User: The target is a CREG-like beta-barrel domain-containing protein from Pseudoalteromonas, and the starting design is a 70-residue minibinder.

Target sequence: MRDQALIEAKNQLHSSSVAVLSTHSQTLVGYPFGSTVQFVCNDDNNVYLFISDIAQHAKNLTANSALSLTVFNQTSDDDPQTARLTLVGDATKLTKIQSAPYLNAFVEKYPTAQEYMTLKDFNMWRISIVRARFIAGFGKIFWLEKNEWYTQTQLAQFDSTAD

Starting binder: MRELTAEEQQEAEELAEILKDIKDEKEFRNALKIYSGELEGGYSEEFLRELFKLADYPDSEAIIRRFVRR

The predicted pose of the binder on its target:
Amino acid sequence: MRDQALIEAKNQLHSSSVAVLSTHSQTLVGYPFGSTVQFVCNDDNNVYLFISDIAQHAKNLTANSALSLTVFNQTSDDDPQTARLTLVGDATKLTKIQSAPYLNAFVEKYPTAQEYMTLKDFNMWRISIVRARFIAGFGKIFWLEKNEWYTQTQLAQFDSTAD
Amino acid sequence: MRELTAEEQQEAEELAEILKDIKDEKEFRNALKIYSGELEGGYSEEFLRELFKLADYPDSEAIIRRFVRR
């Protein structure tokens, strides 16, 4: 049951392209700020954004790395049990050197990014997952924990590096 | 025209630094499209005139009409 939910949650993430990002507003302290973002996934089970440093959500993440990313299936408006995924995590801005493989993947998924990929204020951000909430449809709800989301090798890397 | 808020002024300064080397009008307009919706204050006439000044770009009534609704 949980193993299937984990597989389905990752499949939904990998098959999606736009999500709602929730960040801590720095201009309206105490309120969340919602924005839409494009993202790519990687075999490391992290999520990557490509956003401008001067955008509100990037300024918010710089001040407080905590976020949620909401991915949902829009196949029907009249199905309240449509599968949904909320990722809770932390964002880290990558250096230009660290960004290269993820930027290549981003531009492959979103070719329009070629228009702005060379602008110096656009940077890749890595989202590491703390917890995921997956609604698998028809009343099945799962909290997928970090130690389920990542492989043991990946978890060991978090413990041994300052990345 | 009204004065910009401190936040709008900061955003104009940040965007001007990004745009300072763009002299082609089409390229400048395309850059403005990329950042539309990303800024706290958005594009007002007051904001765009300050942006042109800071970026050393000639005042453009055509750009203002393009991005500021009447």

How does the binder sit on the target?

Model: Every structure and outcome here is a computed prediction, with nothing measured experimentally. The binder lays its first two helices over a largely loop-built surface. From helix 1, E14, L15 and I18 gather around target I54, and E14 forms a salt bridge with target K59. From helix 2, I34 rests against target Y116, L119 and F122, while Y35 hydrogen-bonds to target D121. Binder E38 and the loop residues L39 and E40 follow the target's I54 to Q56 stretch.

User: The first round makes N30R and A31L in binder helix 2. Does this variant still hold onto the target as well as before?

Model: Yes, about as well, by prediction. Neither original residue has a steady partner. R30 now hydrogen-bonds to the backbone of target E115, and L31 meets target L119. Helix 1 also gains contacts, while binder E38 loses its backbone hydrogen bond to target Q56. Added contacts need not improve a design, and the start remains the current lead.

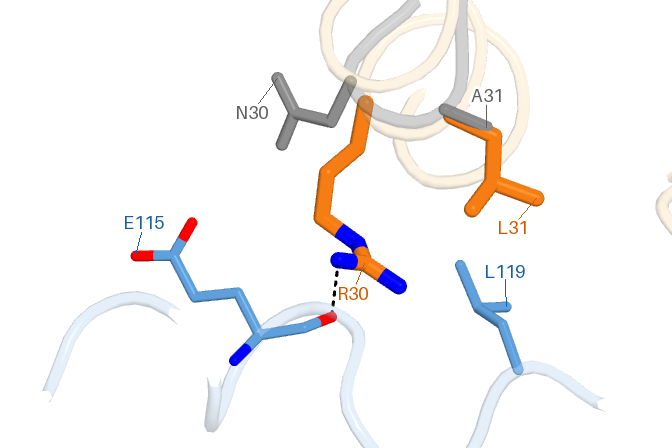
Binder N30R and A31L beside target E115 and L119, with old side chains in gray, new ones in orange and target residues in blue. The close-ups each come from a single predicted structure, whose polar contacts are dashed; the text goes by what most predictions agree on, which may be fewer bonds.

User: Do E11D and L15A, in helix 1, disrupt the binder's association with the target?

Model: Yes, association is predicted to suffer. Binder E11 only grazes target K59, while L15 lies against target I54. With both shortened, the binder cannot be placed reliably. Reduced hydrophobic cover for I54 is a possible cause, but the two replacements cannot be separated.

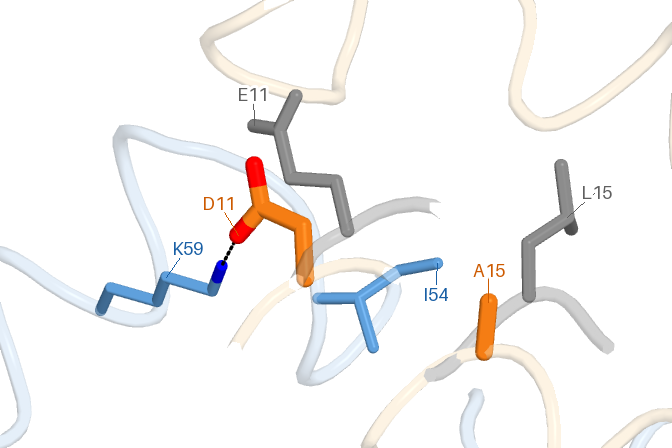
Binder E11D and L15A near target I54 and K59.

User: How would you characterise the impact of E14L, in binder helix 1, on the bound state?

Model: The modelled bound state is destabilised. E14 touches target I54 and pairs with target K59, whereas the leucine variant has no dependable bound arrangement. Leucine cannot form a salt bridge, which suggests that the charge matters here.

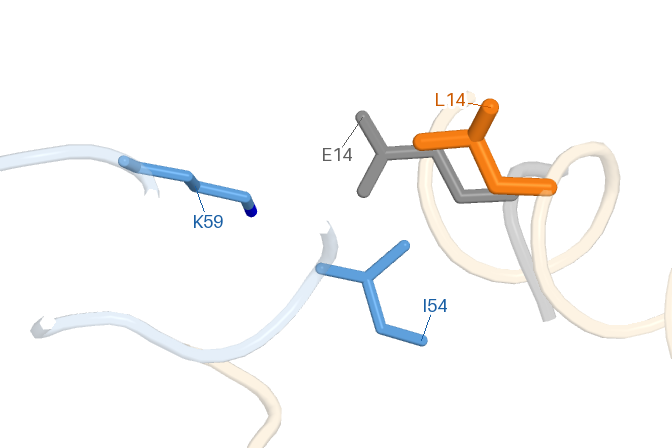
Binder E14L with target I54 and K59.

User: With E38K, at the end of helix 2, does the binder hold on as well as before?

Model: Yes, its predicted hold is about the same. E38 touches target A55 and makes a backbone hydrogen bond with target Q56; K38 leans on target F122 instead. Reversing the charge does so little that this position seems not to depend on it.

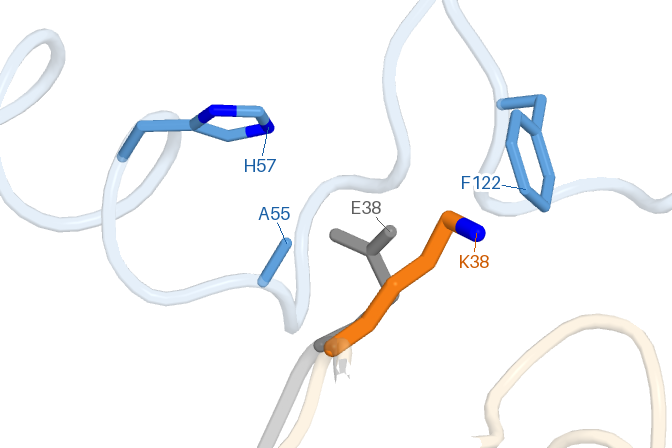
Binder E38K among target A55, H57 and F122.

User: Does E38Y disrupt the association?

Model: No, predicted association is essentially unaffected. The tyrosine keeps target A55 and reaches target S52 and F122, without the Q56 bond. Binder E17 gains a backbone hydrogen bond to target K120, but binder L15 and L39 slip off target I54, so gains and losses may cancel.

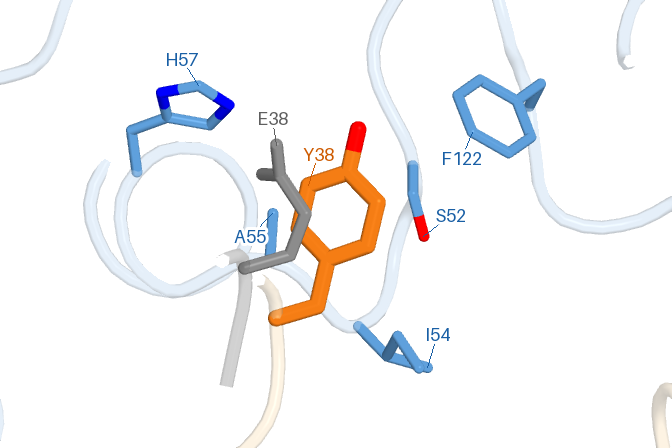
Binder E38Y with target S52, I54, A55, H57 and F122.

User: What do L39W and E40H, in the binder loop after helix 2, do to the bound state?

Model: They are predicted to destabilise it. In the current lead, L39 touches target I54, and E40 touches target T27 and Q56. The variant has no trustworthy placement. The rings may fit poorly here, though there are no new contacts to confirm that.

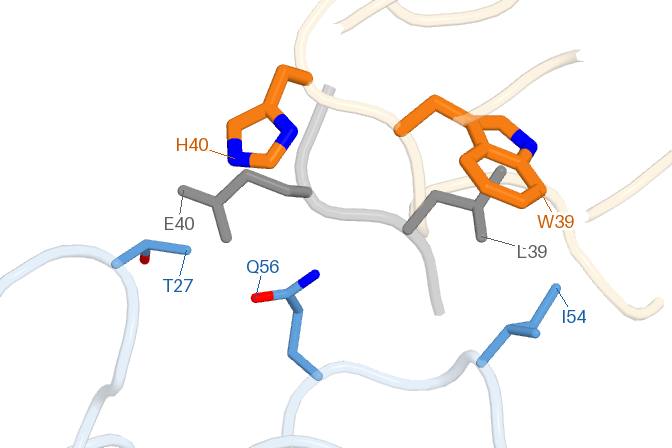
Binder L39W and E40H near target T27, I54 and Q56.

User: Does a binder with E7D in helix 1 and E38D in helix 2 keep its hold?

Model: Yes, it is expected to hold about equally well. E7 has no steady partner, and D7 merely brushes target T27. D38 preserves the contact with target A55 and the backbone bond to target Q56, as suits a conservative replacement. The starting design is still the current lead.

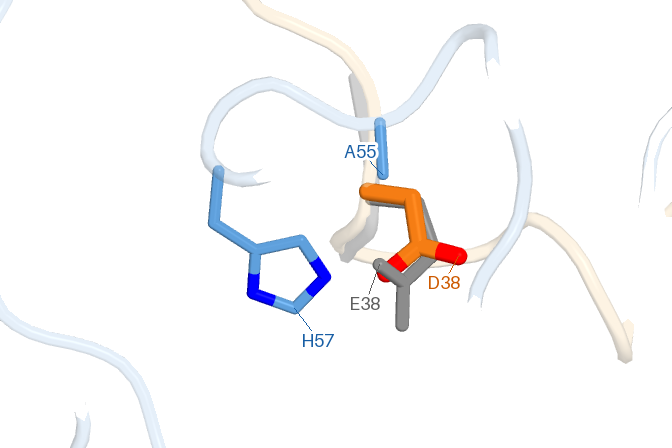
Binder E38D beside target A55 and H57.

User: Do E38I and I64V, the latter in binder helix 4, disrupt the association?

Model: No, predicted association is strongly promoted. I38 gives up the backbone bond to target Q56 but sits against target I54 as well as A55. Binder E17 gains a backbone hydrogen bond to target K120, while binder L15 and L39 ease away from I54. Position 64 has no steady target contact before or after, so a compact, branched hydrophobe at 38 is the likelier cause, though this round does not isolate it. Both replacements enter the current lead.

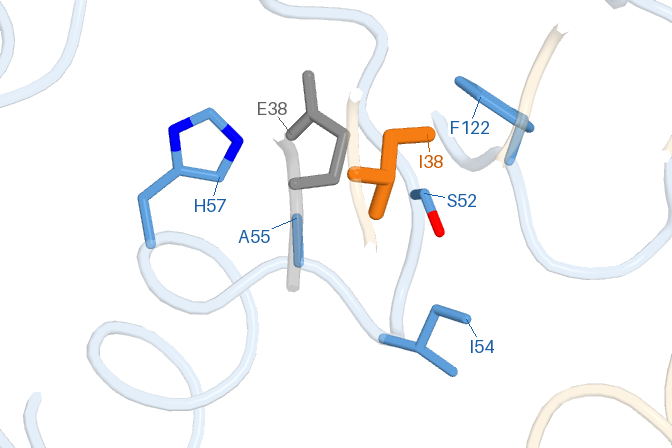
Binder E38I among target S52, I54, A55, H57 and F122.

User: How do E17F and I18V, in binder helix 1, affect the bound state?

Model: It is destabilised in the prediction. F17 keeps the backbone hydrogen bond to target K120. I18 touches target I54 and D121, but the shorter valine reaches only D121, which may account for the decline.

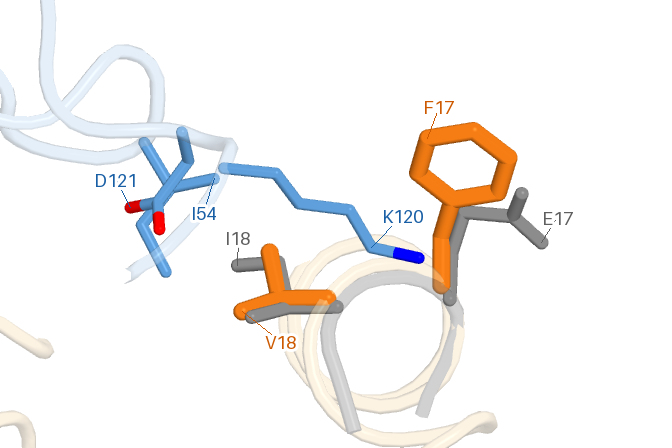
Binder E17F and I18V with target I54, K120 and D121.

User: Does the binder hold on as well with E14S and L39F?

Model: No, it is predicted to hold far less well. S14 still touches target I54 but loses the salt bridge to target K59. F39 presses on I54, which L39 only skims in the current lead, yet binder I38 comes off that residue. Binder E17 and E40 also lose target K120 and Q56, respectively. The missing charge echoes E14L, although the phenylalanine could share the blame.

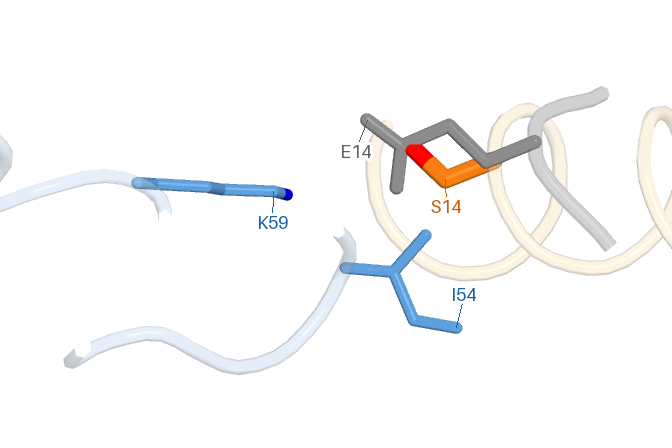
Binder E14S beside target I54 and K59.

User: Do I18H in helix 1 and I34Q in helix 2 disrupt the binder's association?

Model: Yes, severely, according to the prediction. I18 lies against target I54 and D121, and I34 against target Y116, L119 and F122. With polar residues at both positions, no reliable complex emerges, plausibly because both helices lose hydrophobic anchors at once.

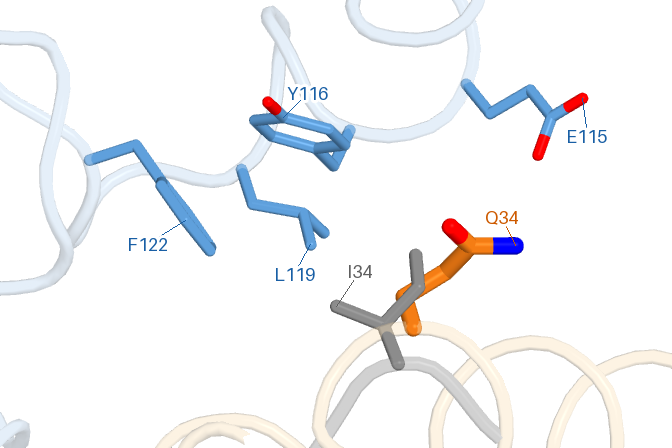
Binder I34Q with target E115, Y116, L119 and F122.

User: How would you characterise the bound state with I34T and Y35W, neighbours in binder helix 2?

Model: It is computed to be much less stable. T34 meets the same target residues as I34, though with less hydrophobic surface. W35 keeps target I54 and the hydrogen bond to target D121 but loses target L119 and F122. Binder I18 also leaves I54, and binder E40 leaves target Q56. Threonine's polarity, tryptophan's bulk or both could be responsible.

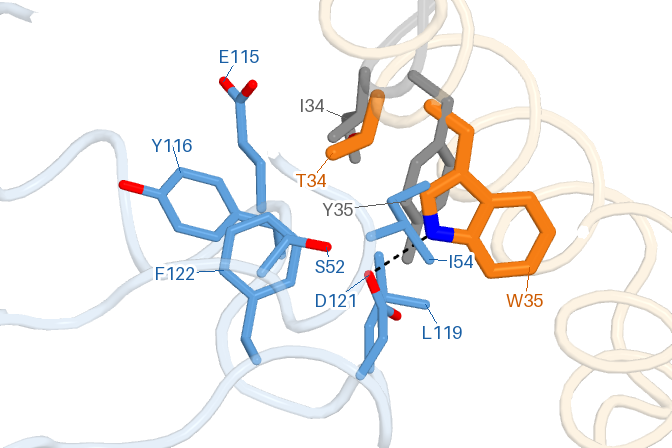
Binder I34T and Y35W among target I54, Y116, L119, D121 and F122.

User: With Q9R in helix 1 and K33R in helix 2, does the binder still hold on as well?

Model: Yes, and its predicted hold is even better. Position 9 has no steady target contact either way. Nor does K33, but R33 forms a salt bridge with target E115, perhaps helped by arginine's longer reach and broad charged group. That bridge is the likelier explanation, although the replacements come as a pair. Both join the current lead.

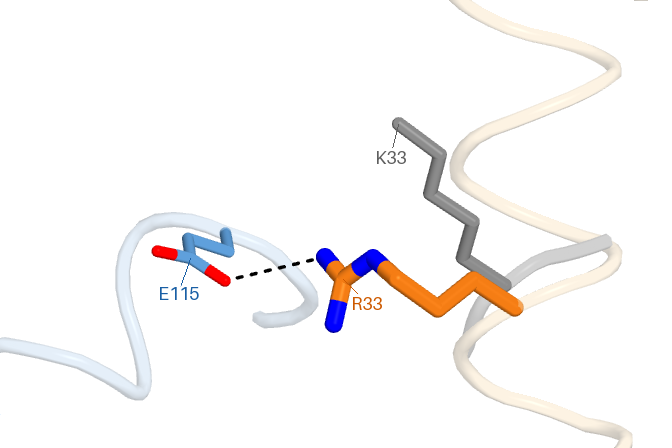
Binder K33R beside target E115.

User: Do R33L and I38F, both in binder helix 2, disrupt the association?

Model: Yes, modelled association is badly disrupted. L33 loses the bridge to target E115. In the current lead I38 touches target I54, A55 and F122, and F38 trades A55 for target S52. Binder E40 loses target Q56, and a new salt bridge from binder D21 to target K120 does not rescue the design. The lost E115 bridge and the larger ring may both contribute.

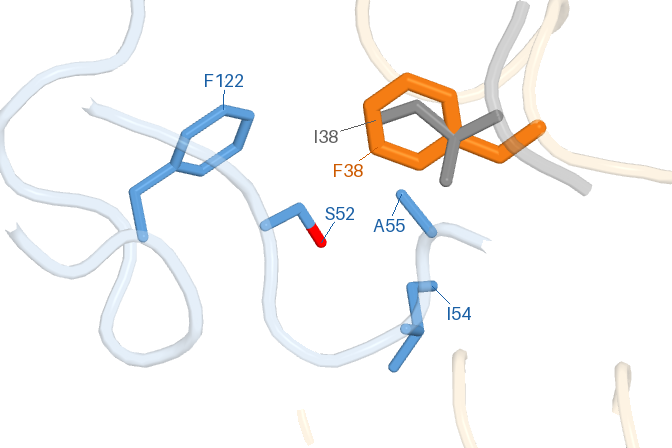
Binder I38F with target S52, I54, A55 and F122.

User: What is the impact of Y35H, in binder helix 2, on the bound state?

Model: The predicted bound state is stabilised. Histidine keeps tyrosine's contact with target I54 and its hydrogen bond to target D121, while giving up target L119 and F122. The contacts alone do not explain the gain; a smaller polar ring may simply sit more easily beside the aspartate. H35 is carried into the current lead.

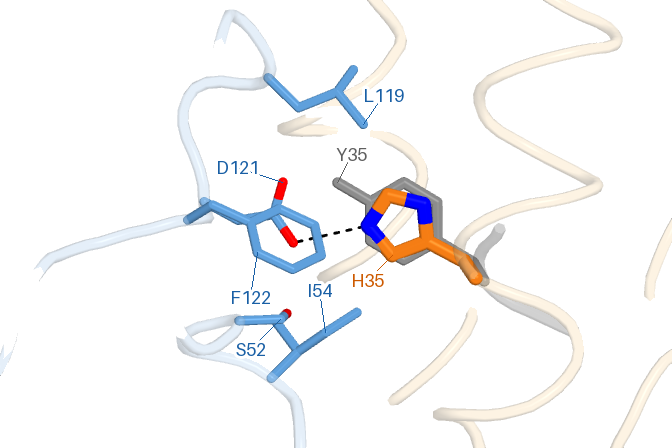
Binder Y35H among target S52, I54, L119, D121 and F122.

User: Does the I34L variant of the binder still hold onto the target as well as before?

Model: No, its computed hold is far weaker. I34 touches target Y116, L119 and F122, whereas L34 meets target E115 and Y116. Binder N30 also loses a hydrogen bond that it makes to the E115 backbone in the current lead. The two side chains are equal in size and similarly hydrophobic, so the position of the branch appears to matter. I34 stays.

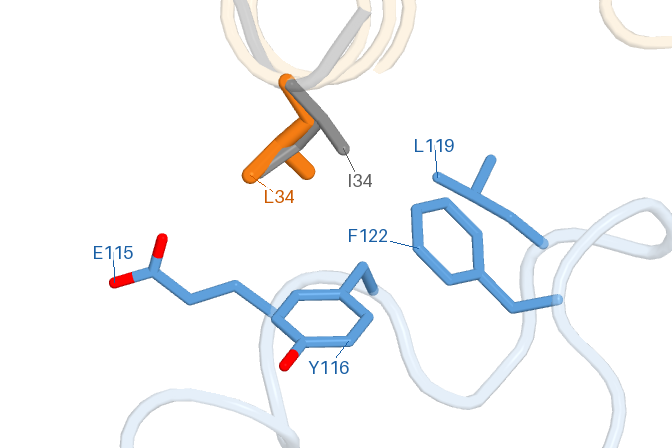
Binder I34L with target E115, Y116, L119 and F122.

User: Which design is best overall?

Model: The one carrying Q9R, K33R, Y35H, E38I and I64V. It is predicted to bind far better than the start, and its interface is modelled with confidence.

Final binder: MRELTAEERQEAEELAEILKDIKDEKEFRNALRIHSGILEGGYSEEFLRELFKLADYPDSEAIVRRFVRR

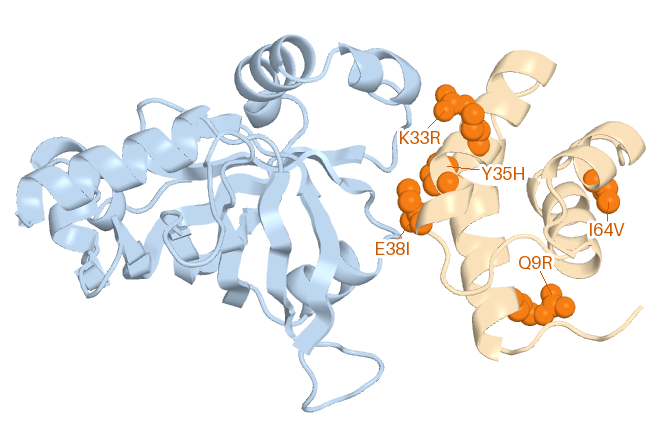
The whole final complex, with the target in pale blue, the binder in pale orange and the side chains that differ from the start as orange spheres.

User: What does this target want from a binder?

Model: The predictions favour a closely fitted hydrophobic centre, with isoleucines at binder positions 18, 34 and 38 covering target I54, A55, Y116, L119 and F122. The evidence is clearest at 34, since the case for 18 and 38 rests on paired replacements. Around that centre they favour matched polar partners: glutamate at 14 for target K59, arginine at 33 for target E115, and histidine at 35 for target D121.

They argue against removing the charge at 14 or changing the shape at 34, even to leucine. Less certainly, they discourage losing the arginine at 33, shrinking 18 or making it polar, and placing bulky rings at 35, 38 or 39. On this surface, side-chain shape and charge pairing appear to count for more than extra contacts.